# Reading an Interface: A Minibinder Against a CULT Domain

The target is a CULT domain-containing protein from Colwelliaceae. CULT domains are best known from cereblon, where this fold binds thalidomide-like drugs.

Target sequence: MEISELFITPQVNRKPFYDGDKGAPYKFKCPICRTKNVIPFEVMLHATWDWKENLDSDARKEIDLKFSLSPTGKSHEGGWTCINFIDCKSCASKLVSYIGFNEYYNSVYKLTEQGLAQVKT

The binder is an 81-residue helical minibinder.

Starting binder sequence: GRSRLQRRMERVLEKMIRIAERSAVEFTEADGREFSRANRRLRELLRREGGRLSLRTRLMLGQAAWEARERMRRAEEAARQ

Backbone model:
Amino acid sequence: MEISELFITPQVNRKPFYDGDKGAPYKFKCPICRTKNVIPFEVMLHATWDWKENLDSDARKEIDLKFSLSPTGKSHEGGWTCINFIDCKSCASKLVSYIGFNEYYNSVYKLTEQGLAQVKT
Amino acid sequence: GRSRLQRRMERVLEKMIRIAERSAVEFTEADGREFSRANRRLRELLRREGGRLSLRTRLMLGQAAWEARERMRRAEEAARQ
């Protein structure tokens, strides 16, 4: 797996939401073609504990290095690390996103966009 | 109180943790297979039934499973070096 340099500067202070809400999907624009893409909340949530399960050792190490991930599994802001692989719905570019999923206040959660890169095939 | 579903997931997770702990001392292929079966069971439970749990509970169970899997990967890698 070969991963590009990052396209996105980390953005903190996403709109918070409560435990018990359905959770909003994560929306972003493809850095290649600018088309709006969506990661459903449940898909993003599952990535929090599953993202390594379908990757070989080299791919895991490359992701860890590229996004400077903690060996503890925590995101840079101290929450959960969500790594998602997305095919852009318009241009089919293969993307990998890093989102920090954090408990901002008791039972209130927020997302931090930490990085976005292209997977080169 | 914890639900019956949560307790069921916790029992599977506890099994994973026990296997990872003994594998850190001595890894065996039989334990690797047993861990893999428990891991698949927990992942399936979280995928199919996790929406019945609070978000905090899902995240805490997922984090603990992630930690057990990492410990198991380290044990397996060390045994194969």

All structures here are computed models, and whether each change helps or hurts binding is likewise a calculation that no experiment has checked.

The starting design lays its second and third helices against the target. In the model, binder Leu55 and Leu59 reach a greasy patch that includes target Leu45, Phe101 and Tyr109, with target Trp80 beside Leu59. Nearby, binder Arg43, Arg69 and Arg73 face an acidic pair, target Asp50 and Glu53. Binder Leu46 packs against target Trp49, and binder Trp66 lies over target Thr72 and Gly73. Each round below changes the parent sequence, meaning the best design so far.

## Round 1: R69Y

Binder Arg69, on helix 3, forms a salt bridge with target Glu53, packs against it, and hydrogen-bonds to the backbone of target Trp49. What happens when an aromatic ring replaces this charge?

Prediction: R69Y is computed to be unfavorable, so the parent sequence stays as it is. Tyr69 still packs on target Glu53, but the salt bridge and the hydrogen bond to Trp49 are gone. Binder Arg43 picks up a salt bridge to Glu53, which does not make up the difference. The likely reason is that tyrosine has no positive charge to offer an acidic neighbor.

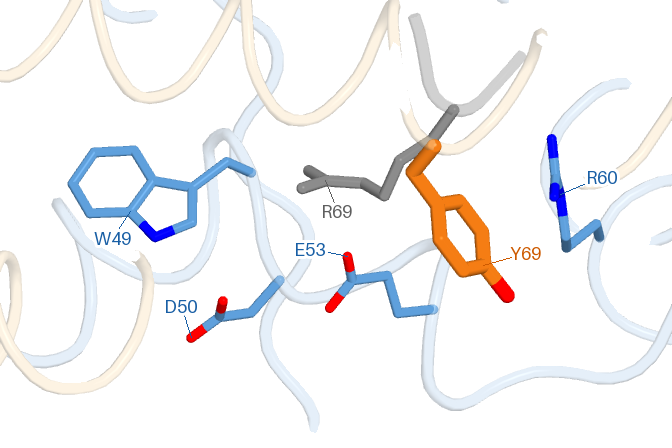
Close-up of R69Y, old side chain gray and new one orange, with target Trp49, Asp50, Glu53 and Arg60 in blue. Each close-up shows one of several predicted models, with close polar atoms joined by dashes; the text goes by what most predictions agree on, which may be fewer bonds.

## Round 2: R56H

Binder Arg56 sits on helix 3. Its side chain forms a salt bridge with target Glu103, while its backbone hydrogen-bonds to target Asp19. Does the shorter histidine serve as well?

Prediction: The edit is computed to be neutral, and the parent sequence is kept. His56 loses the salt bridge but retains the backbone hydrogen bond to target Asp19. That bond does not depend on the side chain's charge, which may be why so little changes.

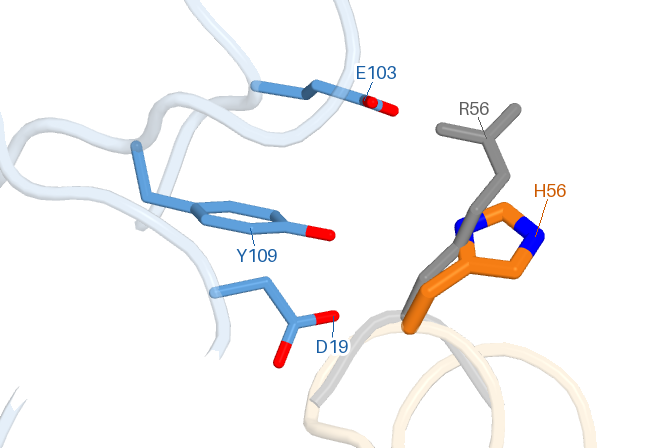
Close-up of R56H, with target Asp19, Glu103 and Tyr109 drawn.

## Round 3: R58Q

Binder Arg58, also on helix 3, makes a salt bridge with target Glu42 and packs on target Leu45. Is it worth trading that charge for a neutral, polar glutamine?

Prediction: R58Q is computed to be favorable, and it is carried forward into the parent sequence. Gln58 itself makes only slight contact with target Leu45 and Trp49. Elsewhere, binder Arg47 gains a salt bridge to target Asp50, and Leu59 gains packing on target Thr48 and a backbone hydrogen bond to target Trp80. These gains may contribute, but the contacts do not show why losing a salt bridge should help.

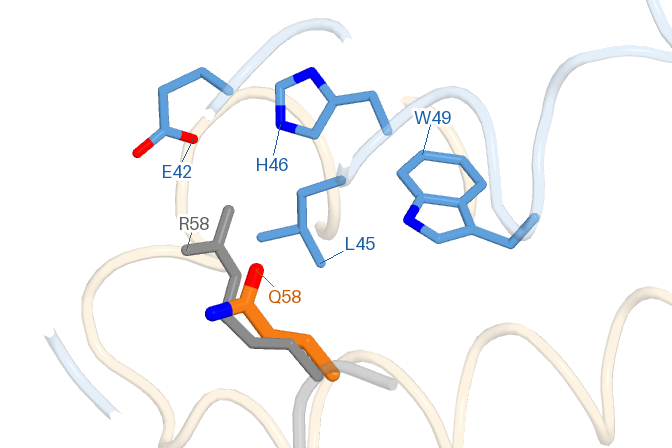
Close-up of R58Q, with target Glu42, Leu45, His46 and Trp49 drawn.

## Round 4: L59W

Binder Leu59 packs on target Leu45, Thr48, Trp80, Phe101 and Tyr109, and its backbone hydrogen-bonds to Trp80. Could a larger nonpolar side chain cover more of this patch?

Prediction: The larger side chain is computed to be unfavorable, and the parent sequence keeps Leu59. Trp59 packs only on target Gly79 and Trp80, and neighboring binder Leu55 loses its packing on target Phe101. New hydrogen bonds from binder Arg56 and Gln63 do not rescue the design. Tryptophan is probably too bulky to keep leucine's set of contacts.

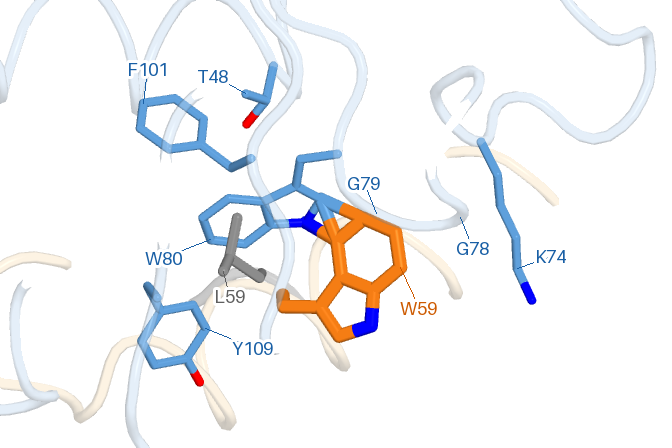
Close-up of L59W, with target Thr48, Lys74, Gly78, Gly79, Trp80, Phe101 and Tyr109 drawn.

## Round 5: R69Y, with Gln58 in place

The parent sequence now carries Gln58, and binder Arg69 keeps its salt bridge and packing with target Glu53 and its hydrogen bond to the Trp49 backbone. Does R69Y fare differently in this new setting?

Prediction: Once more, the edit is computed to be unfavorable, leaving the parent sequence unchanged. Tyr69 again keeps only its packing on target Glu53. Binder Arg43 gains a salt bridge to Glu53 and binder Glu70 gains one to target Arg60, yet the result is the same. Loss of positive charge remains the simplest inference.

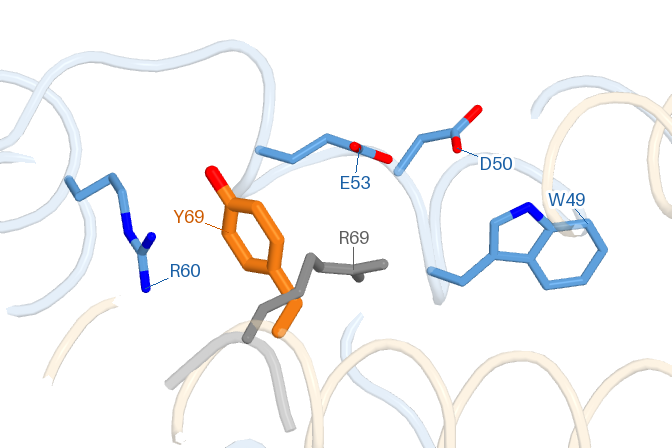
Close-up of R69Y in the Gln58 background, with target Trp49, Asp50, Glu53 and Arg60 drawn.

## Round 6: E70K

Binder Glu70, near the end of the helix 3 contact surface, forms a salt bridge with target Lys52. What does reversing its charge do?

Prediction: This reversal is computed to be unfavorable, so Glu70 stays. Lys70 hydrogen-bonds to the backbone of target Pro71 instead, and the backbone hydrogen bond between binder Leu59 and target Trp80 disappears. A plausible cause is that an attractive pairing with Lys52 gives way to two positive charges in the same area.

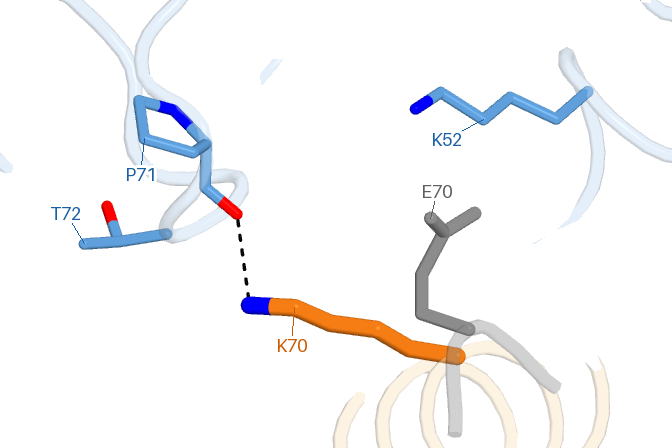
Close-up of E70K, with target Lys52, Pro71 and Thr72 drawn.

## Round 7: L59T

Back at binder Leu59, which packs across target Leu45, Thr48, Trp80, Phe101 and Tyr109, the edit is now to threonine, smaller and partly polar. How much of the contact depends on leucine?

Prediction: A great deal, it seems: L59T is computed to be strongly unfavorable, and the parent sequence is retained. Thr59 packs only on target Trp80. Binder Leu55 also loses target Leu45, and binder Arg47 loses its salt bridge to target Asp50. Threonine likely offers too little nonpolar surface for this greasy patch.

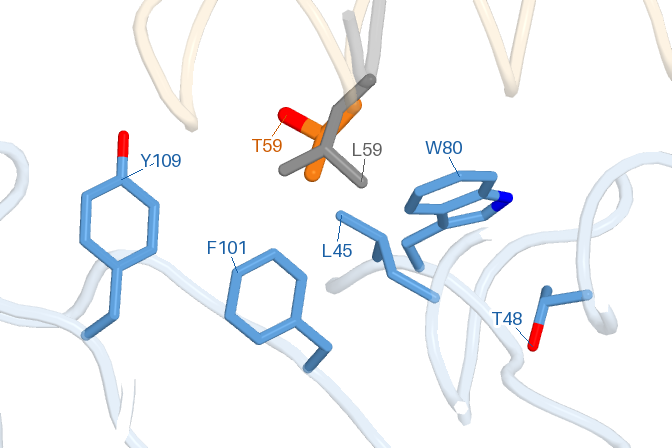
Close-up of L59T, with target Leu45, Thr48, Trp80, Phe101 and Tyr109 drawn.

## Round 8: Q63L

Binder Gln63, one helical turn beyond Leu59, only grazes target Thr72 and Trp80. Does a nonpolar side chain find more to hold?

Prediction: Q63L is computed to be neutral, and Gln63 remains in the parent sequence. Leu63 has just a faint contact with target Trp80, though binder Met60 now packs there. With so little contact before or after, a small effect is unsurprising.

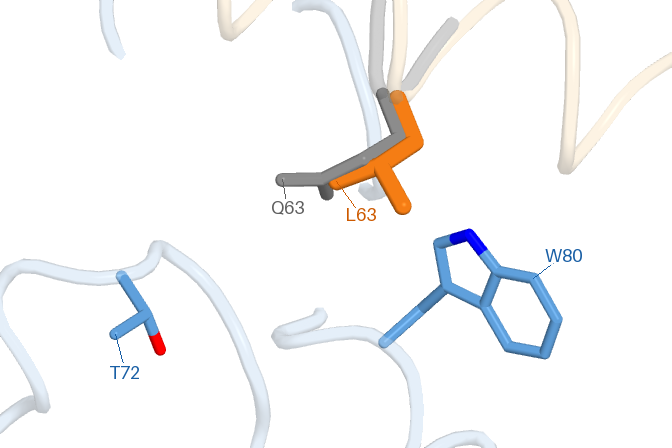
Close-up of Q63L, with target Thr72 and Trp80 drawn.

## Round 9: Q63D

At the same lightly engaged position, Gln63 can instead become a negatively charged aspartate. Does that alter the balance?

Prediction: No clear change appears; the edit is computed to be neutral, and the parent sequence stands. Asp63 hydrogen-bonds to target Trp80 and packs on it, while binder Leu55 gains packing on target Phe17. Against this, binder Leu59 loses its backbone hydrogen bond to Trp80, and binder Trp66 loses target Thr72 and Gly73. Gains and losses may roughly cancel.

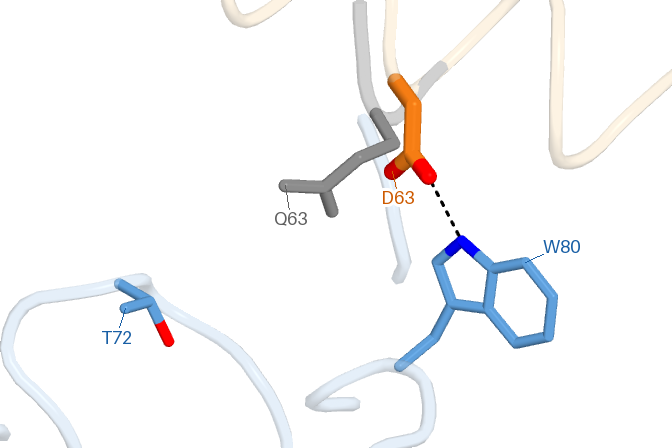
Close-up of Q63D, with target Thr72 and Trp80 drawn.

## Round 10: R69L

Binder Arg69 still holds target Glu53 by charge and packing, and the Trp49 backbone by a hydrogen bond. Can a purely nonpolar leucine take its place?

Prediction: Leucine here is computed to be unfavorable, and Arg69 is kept. Leu69 has only a marginal contact with target Glu53, although binder Trp66 gains packing on target Lys52. Like tyrosine, leucine cannot supply the positive charge, which fits the similar outcome.

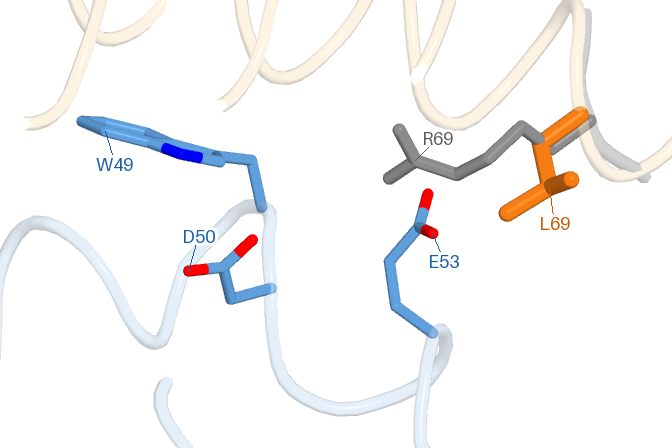
Close-up of R69L, with target Trp49, Asp50 and Glu53 drawn.

## Round 11: R43E

On helix 2, binder Arg43 forms a salt bridge with target Asp50 and packs on target Glu53. What if its charge is reversed?

Prediction: R43E is computed to be unfavorable, so the parent sequence does not change. Glu43 now sits near target Glu53 with the same negative charge, and binder Asn39 loses its hydrogen bond to that residue. Binder Trp66 gains target Trp49 and Lys52 but loses Thr72. Repulsion between like charges is the likely problem.

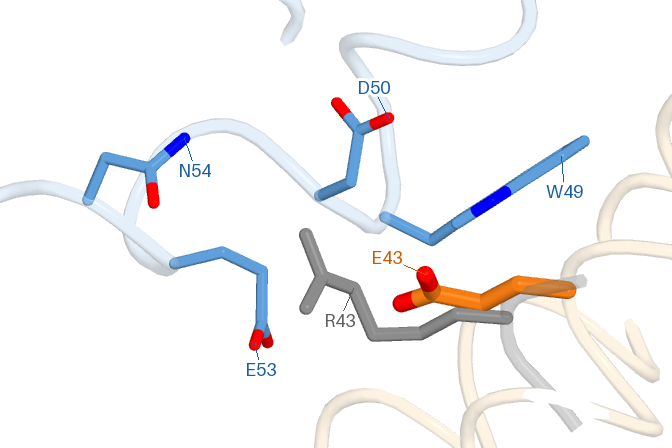
Close-up of R43E, with target Trp49, Asp50, Glu53 and Asn54 drawn.

## Round 12: R56Y

Binder Arg56 forms a salt bridge with target Glu103. Does an aromatic side chain do better there?

Prediction: Tyrosine is computed to be neutral, and Arg56 is retained. The salt bridge goes, while the backbone of Tyr56 hydrogen-bonds to target Asp19. As with histidine, the side chain's charge appears to matter little here.

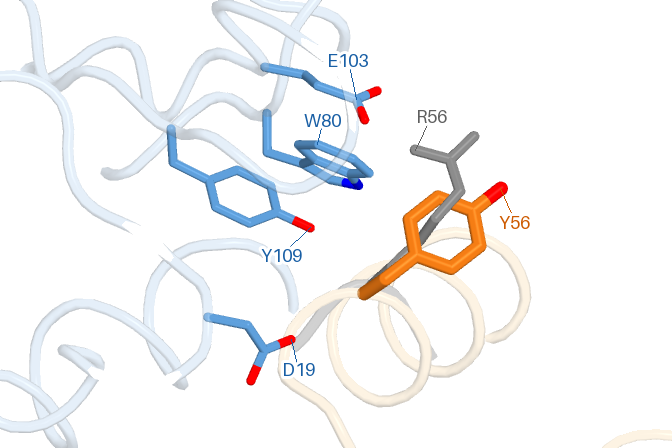
Close-up of R56Y, with target Asp19, Trp80, Glu103 and Tyr109 drawn.

## Round 13: R56A

Alanine removes nearly all of the Arg56 side chain, including the part that pairs with target Glu103. Is anything important lost?

Prediction: Apparently not, since R56A is computed to be neutral; the parent sequence continues with Arg56. Ala56 has no salt bridge, but its backbone hydrogen-bonds to target Asp19. The inference is that the Glu103 pairing adds little to predicted binding.

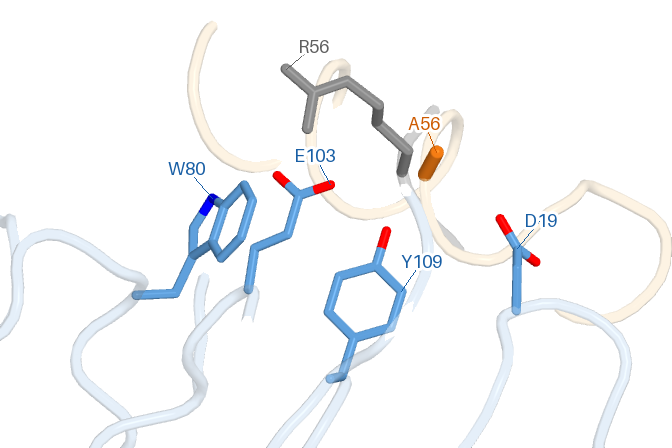
Close-up of R56A, with target Asp19, Trp80, Glu103 and Tyr109 drawn.

## Round 14: R47H

Binder Arg47, on helix 2, packs on target His46 and forms a salt bridge with target Asp50. Can histidine cover both roles?

Prediction: The swap is computed to be neutral, and Arg47 stays in place. His47 packs on target His46 and hydrogen-bonds to it, but the Asp50 salt bridge is lost. Binder Gln58 gains packing on target Trp49. The new polar contact may offset the lost charge pairing.

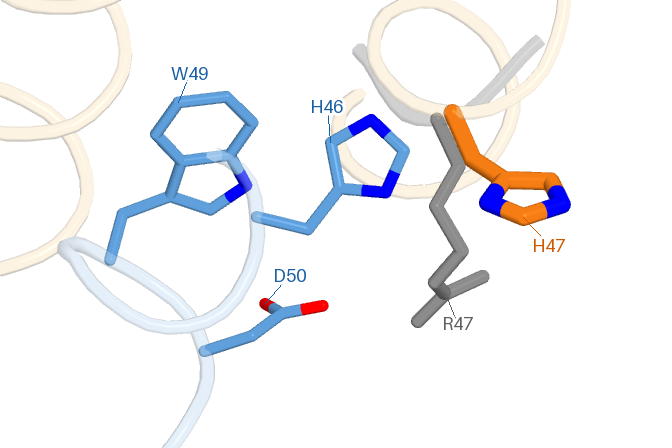
Close-up of R47H, with target His46, Trp49 and Asp50 drawn.

## Round 15: R43A

Binder Arg43 again starts with its salt bridge to target Asp50 and its packing on target Glu53. What if the side chain is simply cut back, with no opposing charge introduced?

Prediction: Cutting it back is computed to be unfavorable, and the parent sequence keeps Arg43. Ala43 has no lasting contact with the target. Small and uncharged, it probably cannot replace arginine's attraction to the acidic pair.

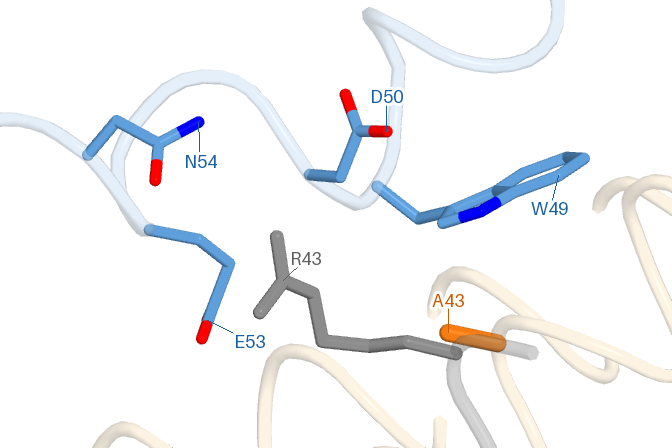
Close-up of R43A, with target Trp49, Asp50, Glu53 and Asn54 drawn.

## Round 16: W66L

Binder Trp66, on helix 3, packs on target Thr72 and Gly73. Does a smaller nonpolar side chain suit this spot?

Prediction: W66L is computed to be favorable and joins the parent sequence. Leu66 packs on target Trp49 instead, as does binder Gln58, and binder Arg43 adds a salt bridge to target Glu53. Some contacts vanish: Leu55 with target Phe101, and the Leu59 backbone with Trp80. Leucine's smaller size may allow the shift toward Trp49, though the mixed gains and losses leave the cause uncertain.

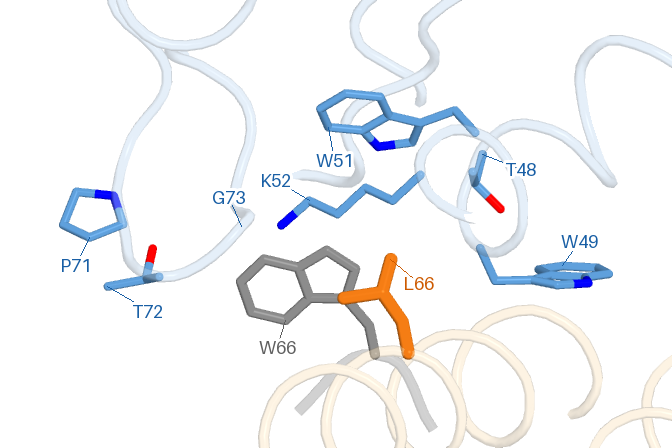
Close-up of W66L, with target Thr48, Trp49, Trp51, Lys52, Pro71, Thr72 and Gly73 drawn.

## The best design

The overall best design carries two edits, R58Q/W66L, and is computed to be strongly favorable relative to the starting design.

Final binder sequence: GRSRLQRRMERVLEKMIRIAERSAVEFTEADGREFSRANRRLRELLRREGGRLSLRTQLMLGQAALEARERMRRAEEAARQ

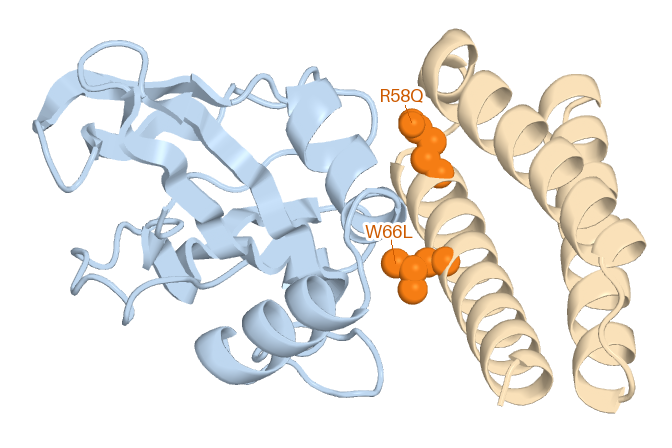
The whole final complex, target pale blue and binder pale orange, with the side chains that differ from the start as orange spheres.

## What this target wants from a binder

The predictions favor positive charge facing target Asp50 and Glu53. Binder positions 43 and 69 carry this role: every replacement tried there, whether nonpolar, aromatic or negative, is computed to be unfavorable. Close by, they favor a negative side chain at position 70, near target Lys52, over a positive one.

At position 59, they favor a mid-sized nonpolar side chain against the patch formed by target Leu45, Thr48, Trp80 and Phe101. Leucine outperforms both bulky tryptophan and small, partly polar threonine, with threonine much the worse. At position 66, leucine against target Trp49 is favored over tryptophan; no other residue is tested there.

Some positions look tolerant. At 56, a salt bridge to target Glu103 can be lost without a clear penalty, and 47 and 63 also accept the changes tried. Position 58 is a caution against counting salt bridges: glutamine is favored over arginine, for reasons the contacts leave open. Binder Leu46 and Leu55 also touch the target in the final model, but no edit tests them, so their importance remains an assumption.

What to avoid, on these predictions, is removing or reversing the charges that face Asp50 and Glu53, placing positive charge near Lys52, and overfilling or underfilling the greasy patch at position 59.